Designing a minibinder against an HNH nuclease domain

Our target is an HNH nuclease domain-containing protein from Pseudomonadota: MSDHFTIKDQSLLWYEEILESHLAEAEQKVDELLADTTVDDNGCKVTDTKGPRRVRFNGKSDRAYRFVLAVRSNYAPSTDELVRHRCHNRLCVNPEHLLFGSRLDNWLDEVDRKANGPGSHLL

We start from this 67-residue minibinder: QPPPPSYDELDLAADETMDIIEGPESLLLSPAVWYAYNRLYWAYNDLINKYYPDETDEAALRRRRAA

The site is rich in arginine. The target's Arg54, Arg63 and Arg90 meet acidic residues on the binder's first helix, while its Arg103, Leu104 and Trp107 meet the second. The third helix runs from the target's Thr79 and Asp80 past Trp14 to Arg56, and the fourth reaches Lys29 and Asp36.

All structures and binding effects here come from prediction, not laboratory measurement. Each candidate is built on, and compared with, the best design so far, which we call the reference.

1. We begin with I21R/P53R/R65A. In the binder, Ile21 grazes the target, Pro53 hydrogen-bonds through its backbone to target Arg56, and Arg65 pairs with target Asp36. The combination is a large predicted loss for binding. No reliable pose emerges, so we can only suspect that new arginines suit this positive surface poorly.

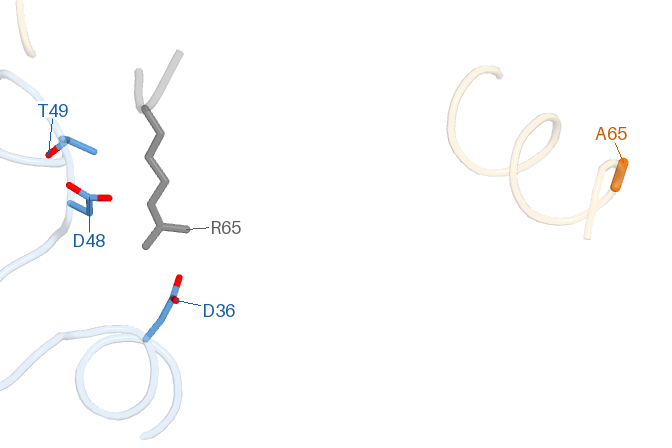
R65A, laid onto the earlier pose near target Asp36, Asp48 and Thr49, with the old side chain gray, the new one orange and target residues blue. In every panel, a dashed line is a polar contact in that particular model; a bond that most other predictions lack is treated as absent in the text.

2. Next is I21W/W42L. Beside the lightly engaged Ile21, we replace Trp42, which rests on the target's Gln10, Ser11, Trp14 and Asp62. Our calculations indicate that this disfavors complex formation. Trp21 reaches target Asp80 and Leu82, but Leu42 touches only target Thr79. Leucine may be too small to cover the tryptophan's patch.

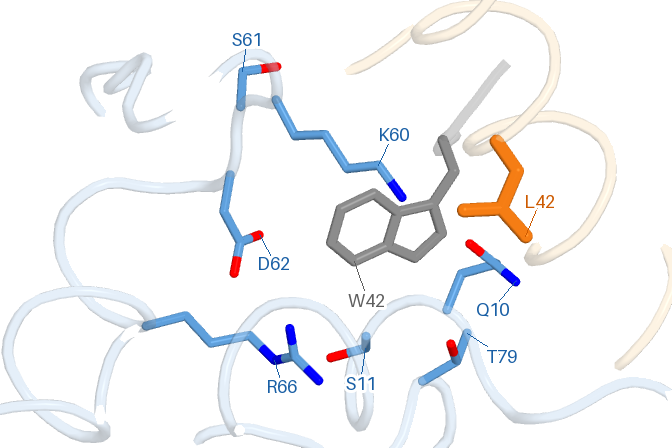
W42L, with target residues including Gln10, Ser11, Asp62 and Thr79.

3. In E22D/E55Q/L61R, the outgoing Glu22 engages target Arg63, Arg90, Tyr65 and Asn106; Glu55's backbone binds target Arg56; and Leu61 lies against target Arg53. We would expect this candidate to bind more weakly than the reference. Gln55 keeps the backbone bond, and Arg61 pairs with target Asp36 and Asp48, though near Arg53. Asp22 loses its salt bridges, perhaps because it is too short.

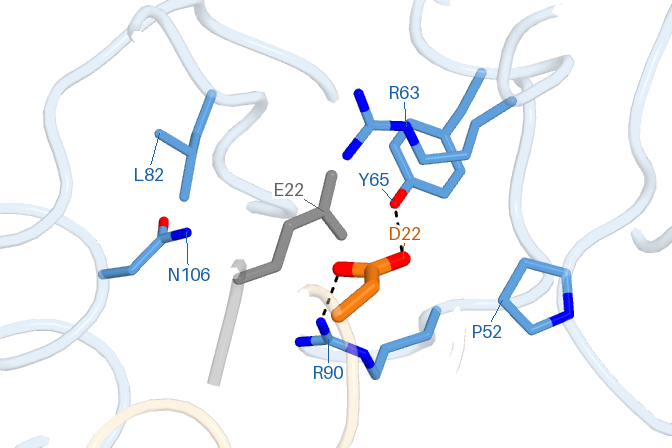
E22D, with target residues including Arg63, Tyr65, Arg90 and Asn106.

4. A14G changes a binder alanine that only brushes target Arg54. The mutation is a predicted loss for binding. Glycine brushes the same residue, while the distant binder Tyr35 lets go of target Asp80. Local contacts explain little, but glycine may destabilize the first helix.

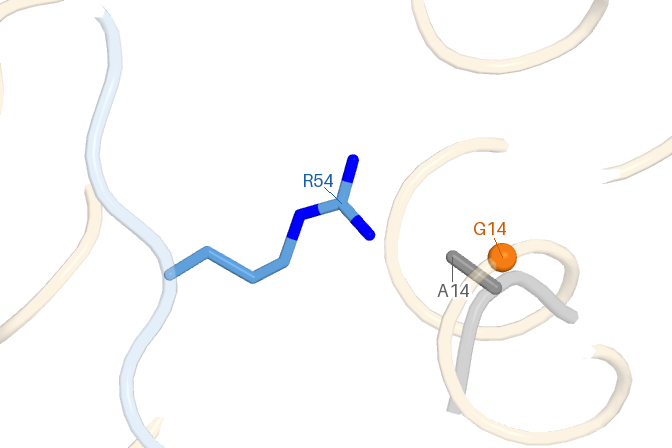
A14G beside target Arg54.

5. Now take P24K/N45H. Pro24 sits on the target's Trp107 and Glu110, and Asn45 hydrogen-bonds to its Arg54 and touches Ser61. The calculations indicate that the pair disfavors binding. Lys24 retains only the Glu110 contact, and His45 touches both old partners without a hydrogen bond. Either loss could be responsible.

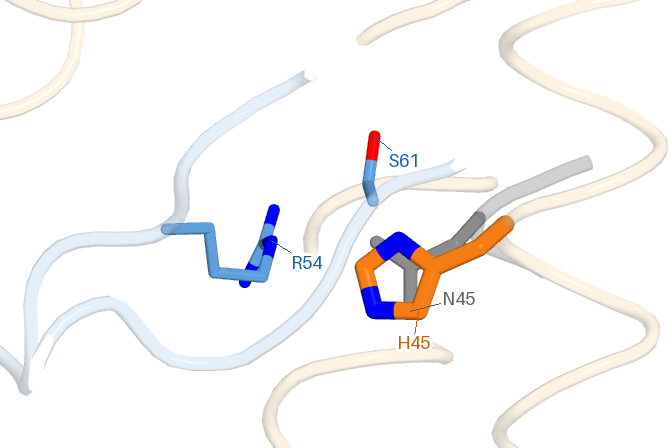
N45H with target Arg54 and Ser61.

6. Y35R/D57E replaces Tyr35, which contacts target Thr79 and hydrogen-bonds to Asp80, and Asp57, which engages target Lys29 and Arg56. We would expect binding about as tight as before, and the reference stays. Arg35 forms a salt bridge with target Asp80, and Glu57 pairs with target Lys29 and Arg53. New charge pairs may simply offset the lost packing and hydrogen bonds.

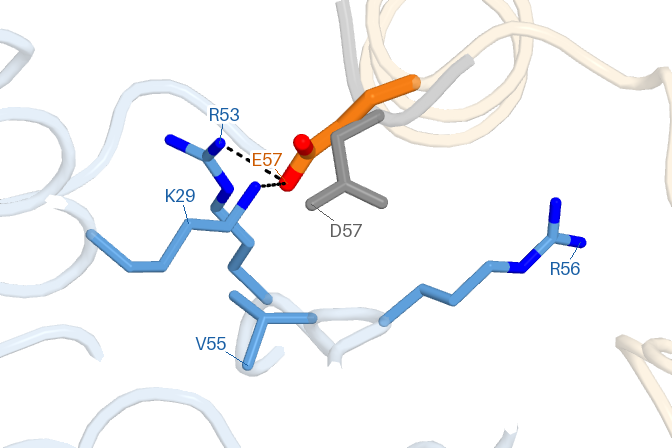
D57E with target Lys29, Arg53, Val55 and Arg56.

7. P24G/P53Q removes the binder prolines that contact target Trp107 and Glu110 and, through the backbone, Arg56. This is a large predicted loss. Both replacements hardly reach those partners. Proline's rigidity may help hold these segments in place, though we cannot separate the mutations.

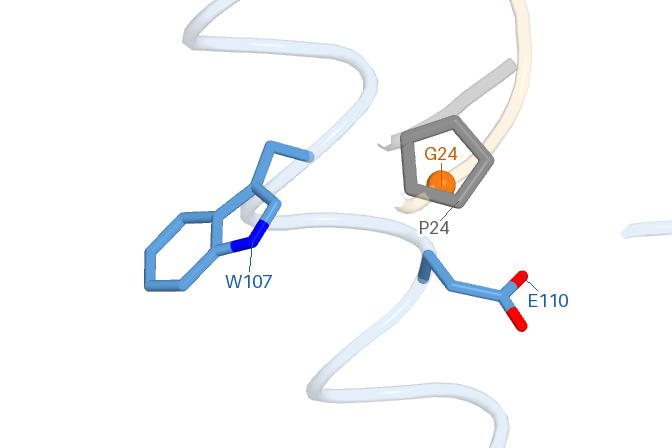
P24G with target Trp107 and Glu110.

8. W34F changes a binder tryptophan lying across target Thr79, Asp80, Leu82 and Arg103. Our calculations indicate that it favors complex formation, and it becomes the reference. Phe34 keeps only Arg103, while binder Asp15 switches from target Arg54 to Arg63, which binder Asp19 also engages. The smaller ring may let the binder settle into better charge pairing.

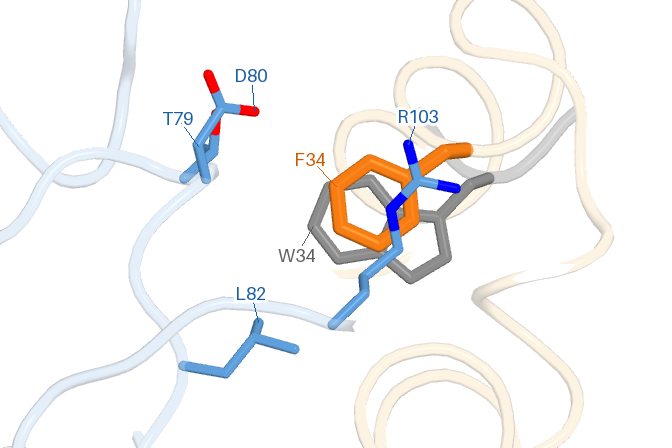
W34F with target Thr79, Asp80, Leu82 and Arg103.

9. Consider E25G/P31D/N49Q. Glu25 has no lasting partner, Pro31 skims target Arg103, and Asn49 hydrogen-bonds to target Arg56 and the Gly59 backbone. We would expect tighter binding, so all three mutations carry forward. Gly25 stays clear of the target, Gln49 keeps the Arg56 bond, and Asp31 forms a salt bridge with Arg103. That bridge is a plausible contributor, but it is not tested alone.

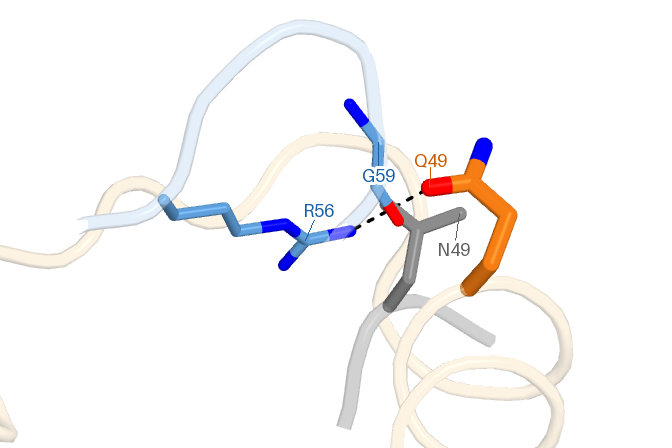
N49Q with target Arg56 and Gly59.

10. Y7F/L27Y alters Tyr7, now resting on target Arg56, and Leu27, which lies against target Arg103, Leu104 and Trp107. The pair is a predicted loss for binding. Tyr27 keeps leucine's partners, whereas Phe7 has no stable contact. The missing hydroxyl may matter for holding position 7 against this polar surface.

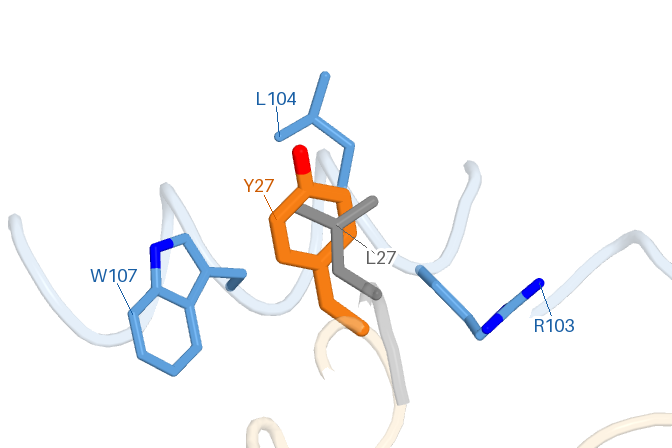
L27Y with target Arg103, Leu104 and Trp107.

11. E55R reverses the charge of a binder loop residue whose backbone hydrogen-bonds to target Arg56. The calculations indicate that it strongly disfavors the complex. That bond disappears, as does binder Tyr7's contact with Arg56. Repulsion between the arginines is a likely reason, even though the original bond uses the backbone.

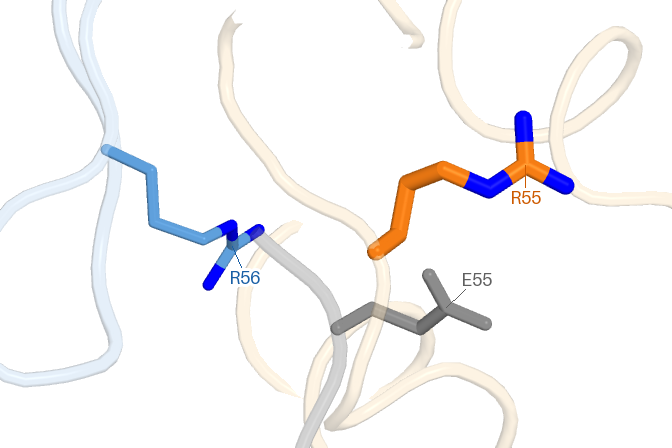
E55R beside target Arg56.

12. Next comes D15P/E22F/R65K. Asp15 and Glu22 both pair with target Arg63, Glu22 also bonds to target Tyr65, and Arg65 pairs with target Asp36. We would expect much weaker binding. Pro15 is almost out of contact, Phe22 merely leans on Arg63, and Lys65 bonds to the target's Asp48 backbone. The lost salt bridges probably hurt, and proline may distort the helix.

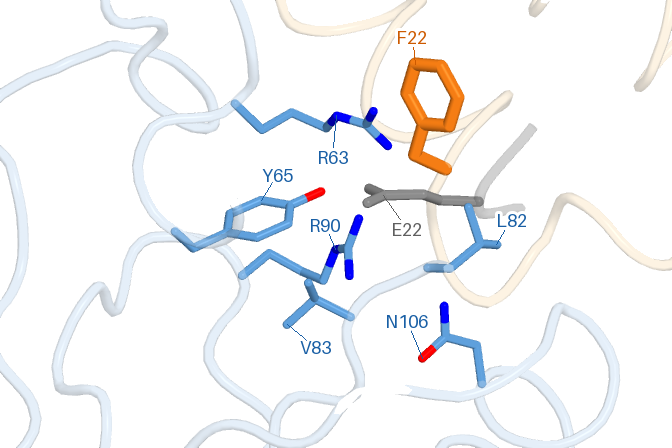
E22F with target residues including Arg63, Tyr65, Leu82 and Arg90.

13. Y7F/L27Y/V33R revisits Tyr7, on target Arg56, and Leu27, on target Arg103, Leu104 and Trp107, and also changes Val33, which has no regular partner. This is a large predicted loss. Phe7 and Tyr27 behave as in candidate 10, and Arg33 finds no partner either. The steeper drop implicates V33R, although its contacts do not show why.

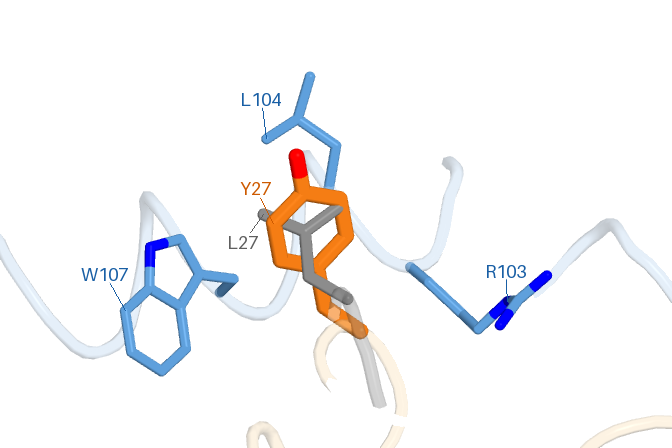
L27Y in this candidate, with target Arg103, Leu104 and Trp107.

14. L27G/Y41F removes Leu27's side chain from the target's Arg103, Leu104 and Trp107, along with the Tyr41 hydroxyl, where the binder hydrogen-bonds to target Arg54 and Asp62. Our calculations indicate that this disfavors binding. Both new residues make only glancing contact, so lost packing and lost hydrogen bonds may each contribute.

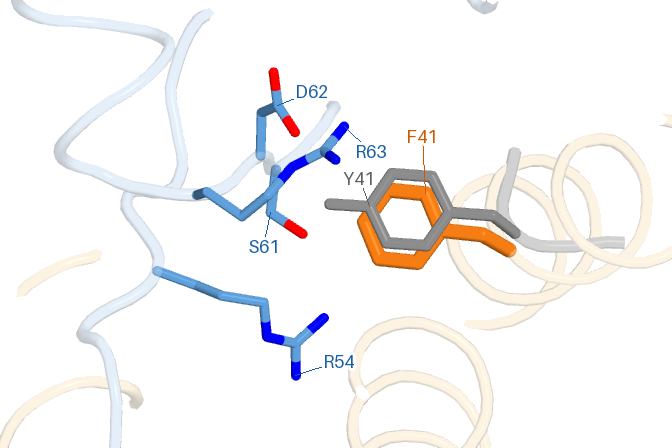
Y41F with target Arg54, Ser61, Asp62 and Arg63.

15. In F34S/R65N, we replace Phe34, now against target Asp80 and Arg103, and Arg65, the partner of target Asp36. We would expect far weaker binding than the reference. Ser34 hydrogen-bonds to Arg103, while Asn65 only grazes target Asp48. A small polar residue may not make up for the ring, and the Asp36 salt bridge is gone too.

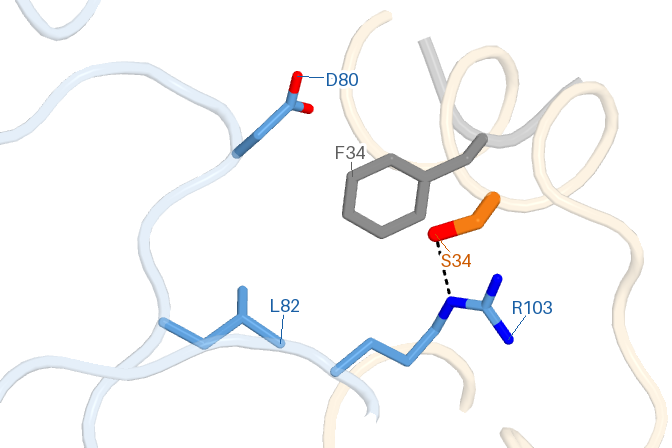
F34S with target Asp80, Leu82 and Arg103.

16. Y7R/L27G/Q49N changes Tyr7 and Gln49, both touching target Arg56, and Leu27, on the patch around target Trp107. The set is a predicted loss. Asn49 regains hydrogen bonds to target Ser61 and Gly59, but Arg7 sits close to Arg56 and Gly27 scarcely meets its patch. Repulsion and lost packing probably outweigh the added bonds.

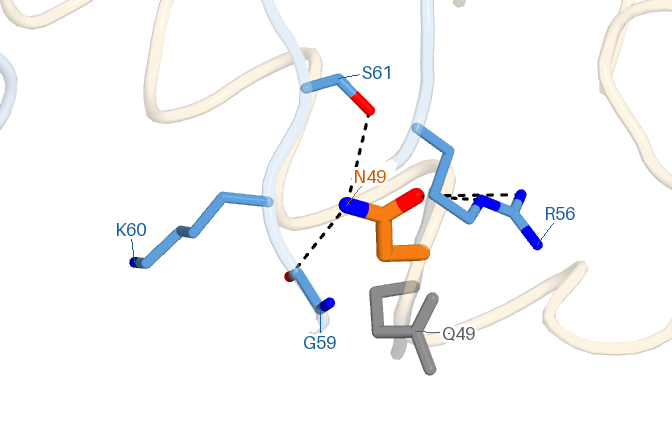
Q49N, with the old binder laid onto the new pose, beside target Arg56, Gly59, Lys60 and Ser61.

17. Now A14K/D15T/R65K. Ala14 brushes target Arg54, Asp15 engages target Arg54 and Arg63, and Arg65 pairs with target Asp36. The calculations indicate that this strongly disfavors complex formation. Lys14 bonds to target Ser61 but crowds Arg54 with like charge, Thr15 makes little contact, and Lys65 only touches target Asp48. Poorer charge matching is the likely cause.

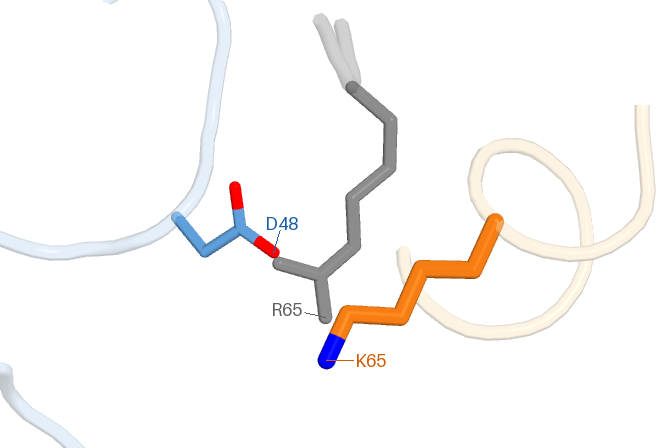
R65K, with the old binder laid onto the new pose, beside target Asp48.

18. L27Y/I48A replaces Leu27, against target Arg103, Leu104 and Trp107, and Ile48, which skims target Arg56. We would expect tighter binding, and this becomes the reference. Tyr27 keeps the same partners and Ala48 remains peripheral, while binder Tyr7 gains a hydrogen bond to target Ser61 and binder Pro24 returns to Trp107. This fits the idea that Y7F hurt candidate 10, but neither mutation here can take sole credit.

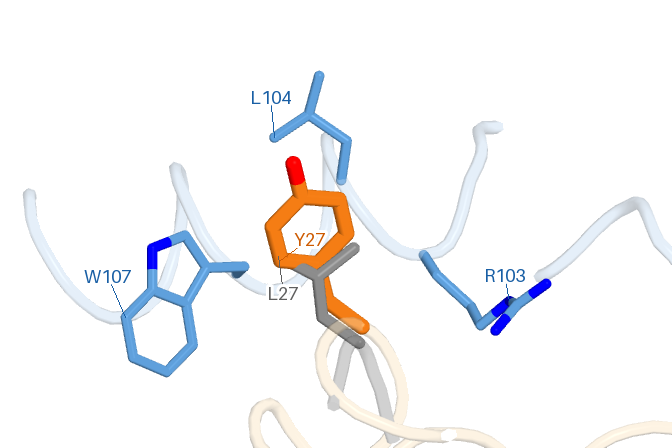
L27Y in the L27Y/I48A candidate, with target Arg103, Leu104 and Trp107.

The best design overall carries E25G/L27Y/P31D/W34F/I48A/N49Q. It has a confidently modelled interface and is predicted to bind far better than the start: QPPPPSYDELDLAADETMDIIEGPGSYLLSDAVFYAYNRLYWAYNDLAQKYYPDETDEAALRRRRAA

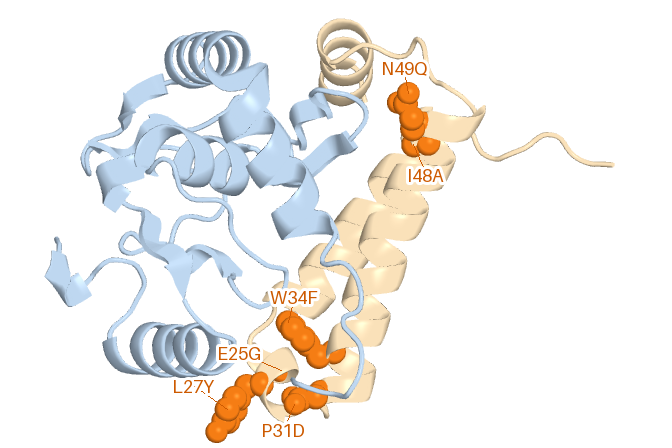
The final complex, with the target pale blue, the binder pale orange and side chains that differ from the start as orange spheres.

So what does this target want? The predictions favor acids facing its positive residues: binder Asp11, Asp15, Asp19 and Glu22 along target Arg54, Arg63 and Arg90, binder Asp31 at target Arg103, and binder Asp46 and Asp57 at target Lys60 and Lys29. Binder Arg65 supplies the opposite pairing with target Asp36, and every candidate that replaces it fares much worse, though always alongside other mutations.

They also favor well-fitted rings: binder Pro24 and Tyr27 at target Trp107, Trp42 at target Trp14, and phenylalanine rather than tryptophan at binder position 34. Tyrosines at binder positions 7 and 41 offer both packing and hydrogen bonds, while Gln49 and the loop backbone at Glu55 hold target Arg56.

The predictions argue against positive charge near the target's Arg54 and Arg56, against glycine at binder position 14 and, less cleanly, against stripping the side chains at 24 and 27. Extra local contacts alone are no guarantee of better predicted binding.